User: The target is an esterase from Anaerobiospirillum, with this sequence: MWIAYVHGFLSGPNAVKAHALKAYIDEHESDLHFWALDFPDTPQEAIASLQEQLSAWKKEHPHEKICLVGSSMGGFFSTLLSAQFACKAALLNPCTHPQEYFEALCGPYVNPLTERHFTLTPEMLPFLESLDRATVIRPELLQVYLGGKDRTLDYRKSLLRYNNCDIRFYKDEDHAFTNNFAALIPHIIAFAREI

The starting minibinder is: SEYEIEVPRDRDADGDEEDFYANEQIVRQFMEEHPNEDLNIEFWIDPETGALVIRIRPFGSDDVRTFIFYLDNDDDDGGAELRRVRVRVIRQ

Predicted starting complex, target first:
Amino acid sequence: MWIAYVHGFLSGPNAVKAHALKAYIDEHESDLHFWALDFPDTPQEAIASLQEQLSAWKKEHPHEKICLVGSSMGGFFSTLLSAQFACKAALLNPCTHPQEYFEALCGPYVNPLTERHFTLTPEMLPFLESLDRATVIRPELLQVYLGGKDRTLDYRKSLLRYNNCDIRFYKDEDHAFTNNFAALIPHIIAFAREI
Amino acid sequence: SEYEIEVPRDRDADGDEEDFYANEQIVRQFMEEHPNEDLNIEFWIDPETGALVIRIRPFGSDDVRTFIFYLDNDDDDGGAELRRVRVRVIRQ
Repeated sequence: MWIAYVHGFLSGPNAVKAHALKAYIDEHESDLHFWALDFPDTPQEAIASLQEQLSAWKKEHPHEKICLVGSSMGGFFSTLLSAQFACKAALLNPCTHPQEYFEALCGPYVNPLTERHFTLTPEMLPFLESLDRATVIRPELLQVYLGGKDRTLDYRKSLLRYNNCDIRFYKDEDHAFTNNFAALIPHIIAFAREI
Repeated sequence: SEYEIEVPRDRDADGDEEDFYANEQIVRQFMEEHPNEDLNIEFWIDPETGALVIRIRPFGSDDVRTFIFYLDNDDDDGGAELRRVRVRVIRQ
């Protein structure tokens, strides 16, 4: 079985949560394969890259299972990929209806973890809207972790979007789960292993 | 136990859009009352009644609380700013 981390906006495969997952798996779950996915920052390039990488993985590992662990924008992508590839996903403060945040994000960037340069433009907004509209939720494949102190995203949007899902609400956790992510890892892996 | 709440109304919405808006307002108001504990949450629309159901369990507890929110069938514009919602609460 594989555990794959799908990072958020301005993050990368070397994110703190990716390292924490790898360390836990190496120490406690050595039969699991860990994969920190690396993909471009713009919405179109990101989802195309993720789909290509997971398709290639499925061809190489046709009888193996994978569980995604998606944070923030990676949670948005993991929702889509979970339905597309019929795989489980654990979602950490997922970015619900990302087009609603996008206008404030337009402009040039340097990704602080990968050092990639990219620009978010208003022309990308219709793509995000169409991608969100096309995203199918399969509730039995999802486990949703929400922080009540998330000041980056409105967790109430995710409560509504992920109806019928297993939702775990943490009243004092922030957007990044800074205080307690390590405590979530055993629960995420238990979910991934459930038949 | 039963009680009643009121939620804001979207006067530009019709039929299913008005019900969707009301359910959004119910979830907002509910989470204002319950953000004080760590919870396992389940949320769905009852297909037979159309009622919004919210079921919560505090972590590590067997204290399951189920809240059933019934939207009134309000053809009267006298309550144009607010929509009445009857609430039934079930423990276990």

Advisor: Every structure here is predicted, and each effect on binding is a computed judgment of the modelled interface rather than a measurement.

User: What does N40S do to the binder?

Advisor: Asn40, on the binder's second strand, hydrogen bonds to the target's Asp166. The serine design is expected to be a weaker binder, and it has no reliable placement on the target. Serine may be too short to reach the same partner.

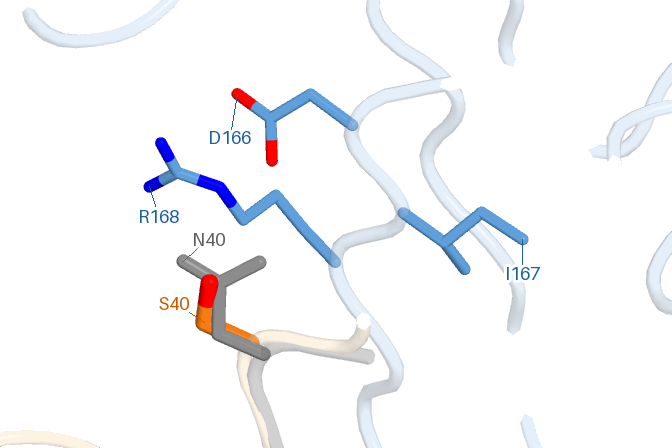
N40S near target Asp166, Ile167 and Arg168, with the old side chain gray, the new one orange and the target's residues blue. Here and below, any dashes link polar atoms that lie close in one sampled model; the discussion ignores those that don't recur across predictions.

User: What about I41K, next along the strand?

Advisor: The binder's Ile41 makes a backbone hydrogen bond with target Ile167 and rests against both Ile167 and Phe169. The calculation strongly disfavors lysine and settles on no clear binding mode. Burying a charge against those nonpolar side chains is probably costly.

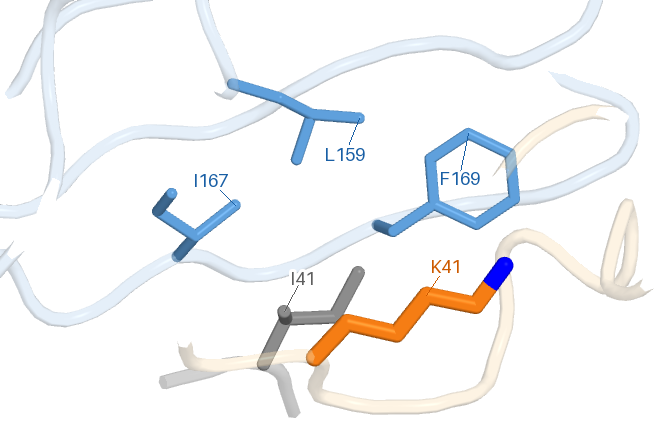
I41K overlaid on the parent pose, with target Leu159, Ile167 and Phe169.

User: How does F43Q fare?

Advisor: Phe43, on the same binder strand, touches the target's Leu160 and Asn163 and pairs its backbone with Asn164. Glutamine is expected to make a much weaker binder. Its contacts cannot be assigned reliably, but a polar amide is likely a poor substitute for a ring lying against leucine.

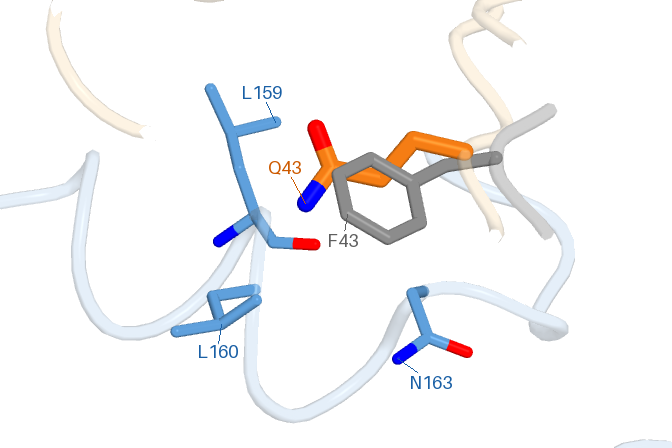
F43Q beside target Leu159, Leu160 and Asn163.

User: And L39W?

Advisor: The binder's Leu39 extends the strand pairing through a backbone hydrogen bond to target Phe169. This design is heavily disfavored, and its docking is uncertain. Tryptophan can make the same backbone bond, so the trouble may be bulk that disturbs how the strand sits.

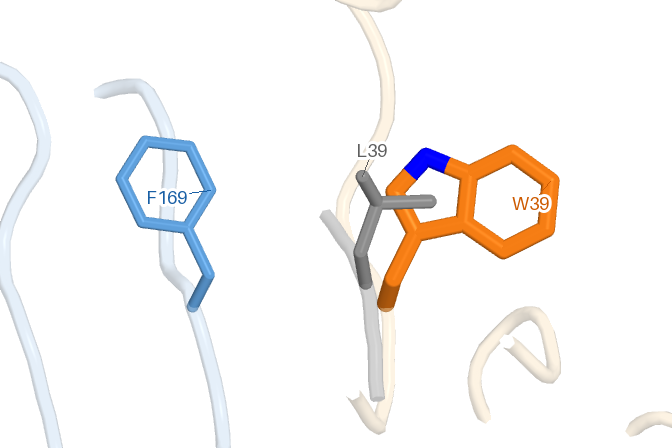
L39W next to target Phe169.

User: What happens with F43M?

Advisor: This again replaces the binder ring that meets target Leu160 and Asn163. A far weaker binder is expected, with no dependable pose. Since nonpolar methionine fares badly along with glutamine, the site may need the size and rigid, flat shape of phenylalanine.

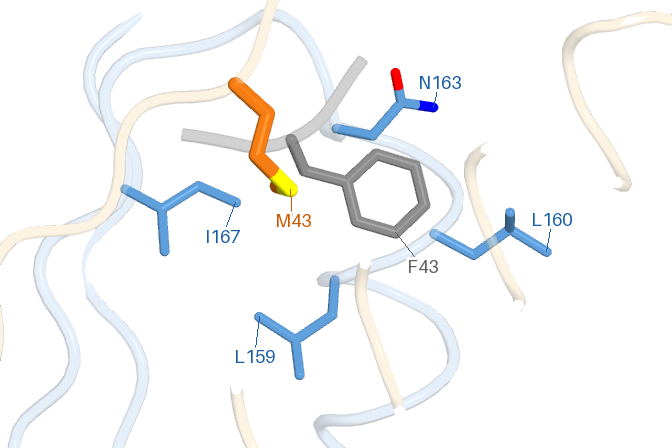
F43M among target Leu159, Leu160, Asn163 and Ile167.

User: How about L39K?

Advisor: The mutation removes the binder leucine whose backbone pairs with target Phe169. Lysine is strongly disfavored by the calculation, leaving the complex poorly defined. Taken with tryptophan, this suggests that a medium-sized nonpolar side chain helps hold the strand in position.

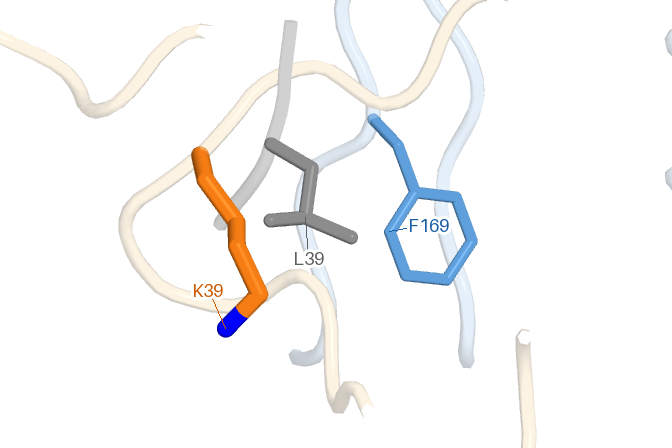
L39K superimposed on the parent pose near target Phe169.

User: What does N36Q do?

Advisor: Asn36 lies in a binder loop and only grazes the target's Lys171. Although glutamine adds just one methylene, the design is expected to be a much weaker binder. No trustworthy pose emerges, and the original faint contact does not explain so large an effect.

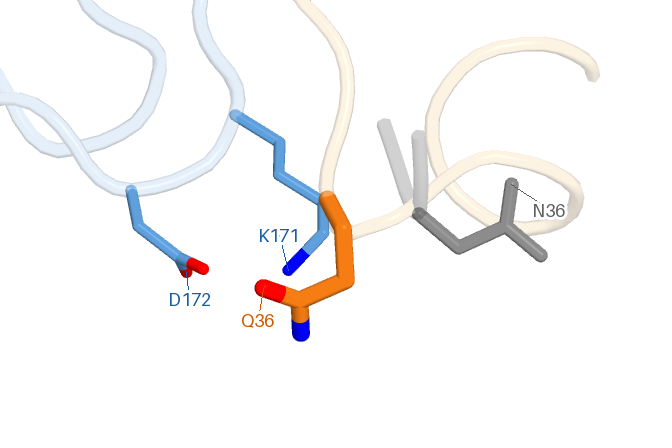
N36Q placed on the parent pose, with target Lys171 and Asp172.

User: And D38Y, in the same loop?

Advisor: The binder's Asp38 leans on target Tyr170 and hydrogen bonds to the backbone of Lys171. The calculation sharply disfavors tyrosine and cannot place the binder with confidence. A large ring probably cannot reproduce the short polar link beside the paired strands.

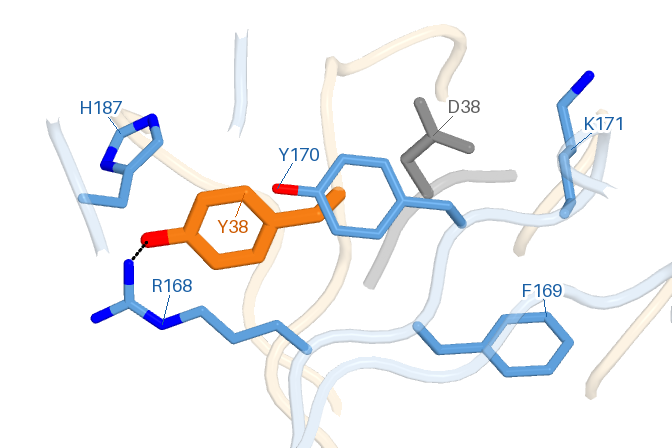
D38Y with target Arg168, Phe169, Tyr170, Lys171 and His187.

User: What is the prediction for N36L?

Advisor: This returns to the binder asparagine that brushes target Lys171. Leucine is also expected to give a far weaker binder, with no settled arrangement. Asparagine adopts turn conformations less accessible to leucine or glutamine, so both results may reflect the shape of the loop.

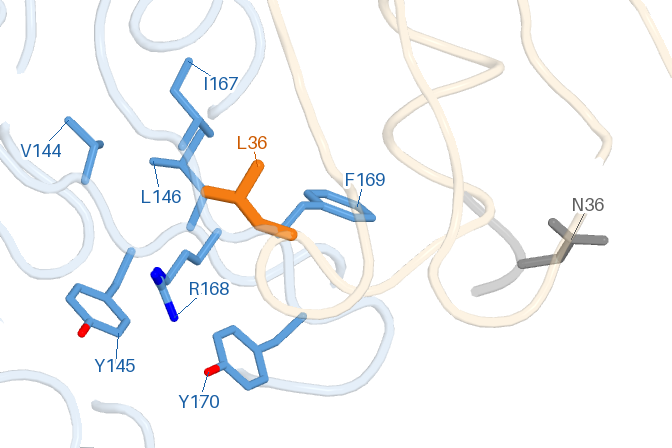
N36L overlaid on the parent pose, with target Val144 to Leu146 and Ile167 to Tyr170.

User: What does R28E change?

Advisor: Arg28, on the binder's first helix, lies against the target's Arg156, bringing two positive charges close together. Reversing the charge is strongly disfavored. The pose is too uncertain to show a salt bridge, and simple charge pairing does not explain the result. Arginine's long side chain may supply useful packing.

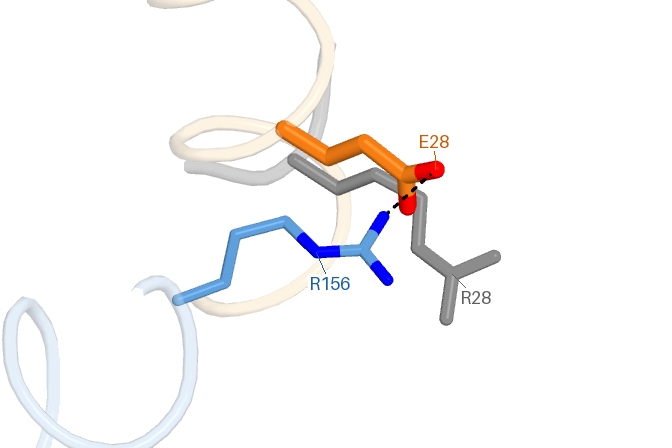
R28E beside target Arg156.

User: How does N23Y compare with the parent sequence?

Advisor: Asn23 sits on that binder helix without a consistent target contact. With tyrosine, the design is expected to be a much weaker binder. There is no reliable new interface to inspect, so the cause remains unclear.

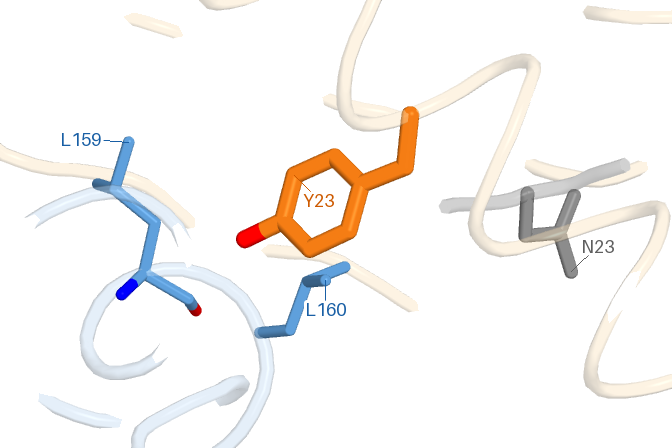
N23Y laid onto the parent pose near target Leu159 and Leu160.

User: Back on the strand, what does I41Y do?

Advisor: It replaces the binder isoleucine that pairs with the backbone of target Ile167 and sits against Ile167 and Phe169. The calculation heavily disfavors tyrosine and finds no firm position for the binder. Together with the lysine result, this suggests a snug nonpolar site that suits a compact, branched side chain better than a longer one with a polar end.

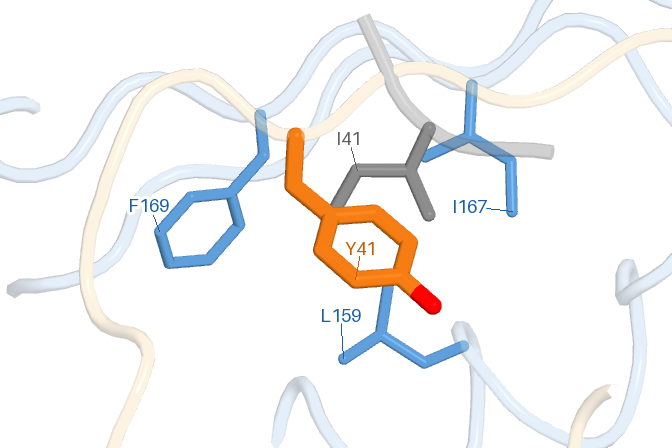
I41Y beside target Leu159, Ile167 and Phe169.

User: What about V27F?

Advisor: Val27, on the binder helix, nestles against Leu159 and Leu160 of a target helix. Phenylalanine is disfavored by the calculation, and its placement is uncertain. Both side chains are nonpolar, so the ring may simply be too large for the space that valine fills.

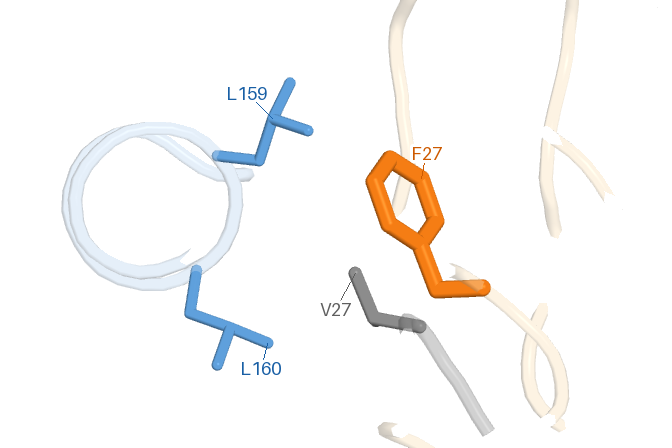
V27F with target Leu159 and Leu160.

User: And E24F?

Advisor: The binder's Glu24, about a helical turn earlier, touches target Leu160. A far weaker binder is expected, with no convincing docking. Although an aromatic ring can suit a neighbouring leucine, this position may be partly exposed and better served by a flexible chain with a polar tip. The starting design remains the parent sequence.

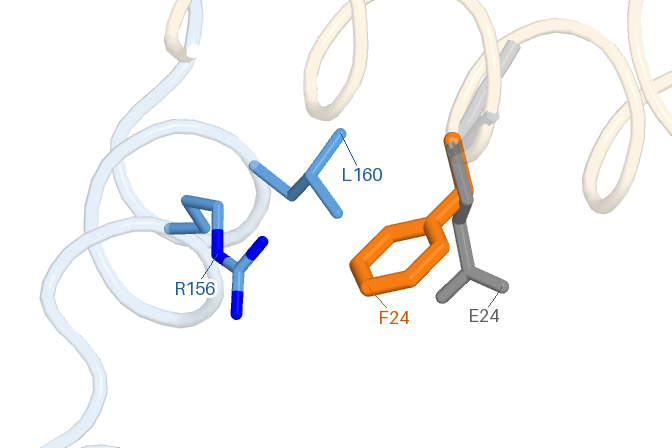
E24F superimposed on the parent pose, with target Arg156 and Leu160.

User: What happens with P35G?

Advisor: Pro35, in the binder loop leading to the second strand, makes only glancing contact with target Lys171. Glycine is strongly favored by the calculation, and this design becomes the parent sequence. Gly35 itself just skims the target's Phe169 and Lys171. Elsewhere, binder Ile41 gains packing against target Leu159, while binder Asp38 loses its packing against target Tyr170. Proline restricts the backbone and glycine frees it, so the loop may now let the helix and strand seat better together.

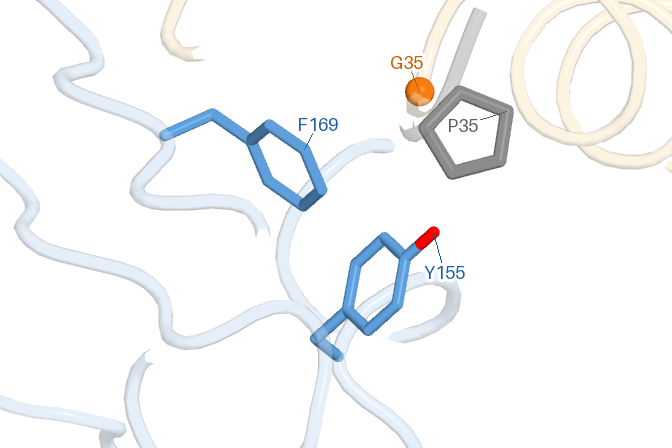
P35G near target Tyr155 and Phe169.

User: What does F59Q do on that background?

Advisor: Phe59, in another binder loop, lies against the target's Arg168 and Tyr170. The design is expected to be a much weaker binder than the P35G parent, so phenylalanine stays. Gln59 keeps no lasting contact with the target, and the binder shifts position. The ring's broad face probably anchors this loop on the target strand.

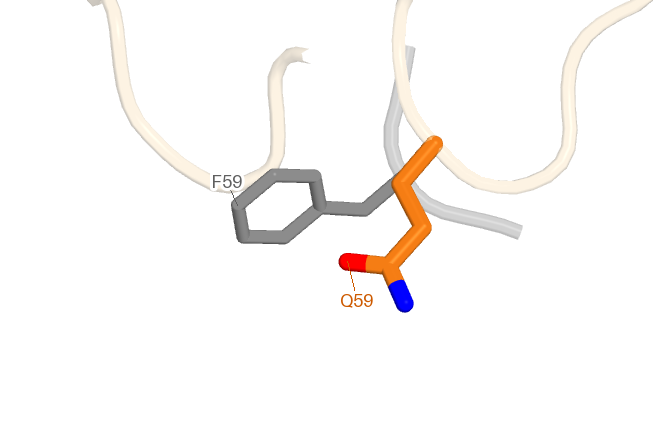
F59Q with the parent binder laid onto the new pose and no target residue close enough to draw.

User: How does E42R fare?

Advisor: Glu42, on the binder's pairing strand, scarcely reaches target Cys165. The arginine design is expected to be a stronger binder, and E42R joins P35G in the parent sequence. Arg42 hydrogen bonds to both the backbone and side chain of target Asn164 and packs against Asn164 and Cys165. The binder's Trp44 also comes to rest on that asparagine. Arginine's reach and hydrogen bond donors likely suit this target loop, since a charged glutamate cannot donate to its carbonyl oxygens.

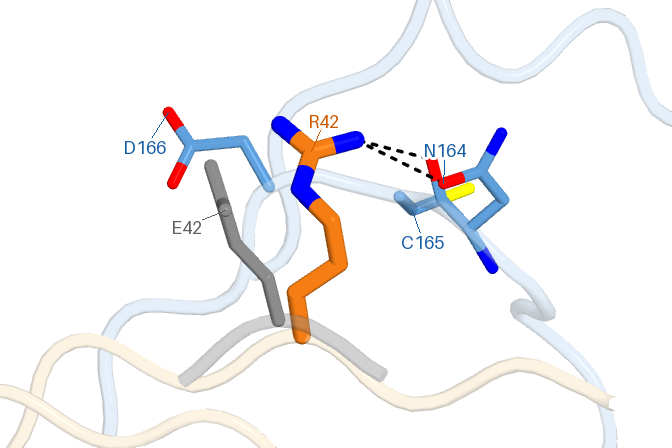
E42R beside target Asn164, Cys165 and Asp166.

User: And E32D?

Advisor: Glu32, on the binder's first helix, has no stable partner on the target. The calculation rates the mutation about level with the parent sequence, and it is not carried forward. Asp32 does form a salt bridge with target Arg156, but the attraction may be offset by the cost of stripping water from both charges.

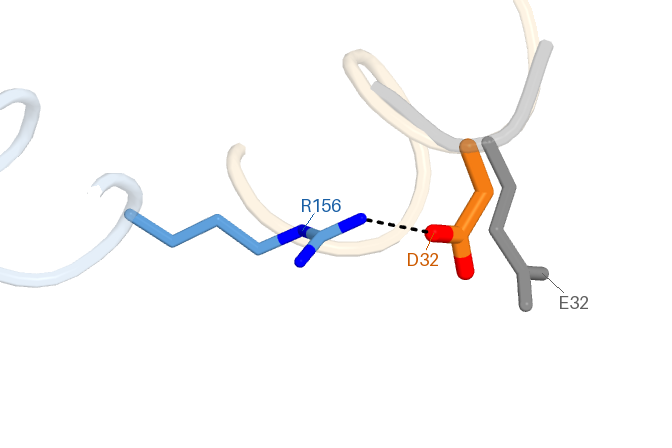
E32D with target Arg156.

User: Which design comes out best overall?

Advisor: P35G+E42R is expected to be a much stronger binder than the start, and its interface is predicted with confidence. Its sequence is: SEYEIEVPRDRDADGDEEDFYANEQIVRQFMEEHGNEDLNIRFWIDPETGALVIRIRPFGSDDVRTFIFYLDNDDDDGGAELRRVRVRVIRQ

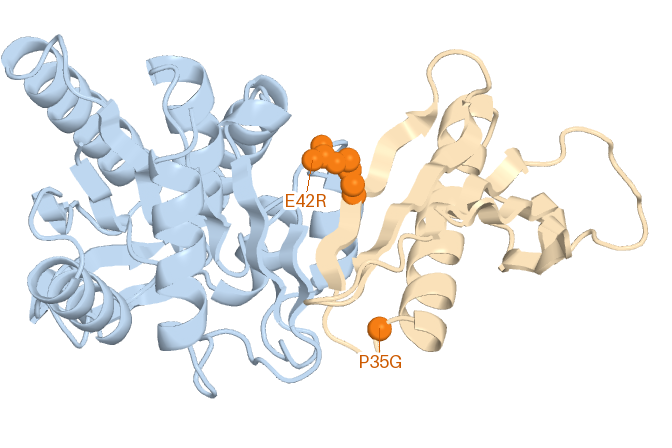
The whole P35G+E42R complex, with the target pale blue, the binder pale orange and the mutated side chains as orange spheres.

User: What does this target want from a binder?

Advisor: The predictions favor a binder strand paired with the target's backbone, joining binder Leu39, Ile41 and Phe43 to target Phe169, Ile167 and Asn164, respectively. They prefer medium-sized nonpolar side chains at 39 and 41, asparagine over serine at 40, and phenylalanine at 43, which meets target Leu159 in the final model. At 42 they favor arginine, a long donor that reaches target Asn164.

On the binder helix, the favored arrangement has compact Val27 against target Leu159 and Leu160, with Glu24 alongside. Binder Met31, which is not varied, covers target Tyr155, Leu159 and Phe169. Binder Arg28 forms a salt bridge with target Asp154 in the final model, which may explain why glutamate is disfavored there. In the binder loops, the predictions favor flexible Gly35, short polar Asn36 and Asp38, and aromatic Phe59 against target Arg168 and Tyr170.

They argue against lysine at 39 or 41, large rings in place of the smaller interface residues, and removing the rings at 43 or 59.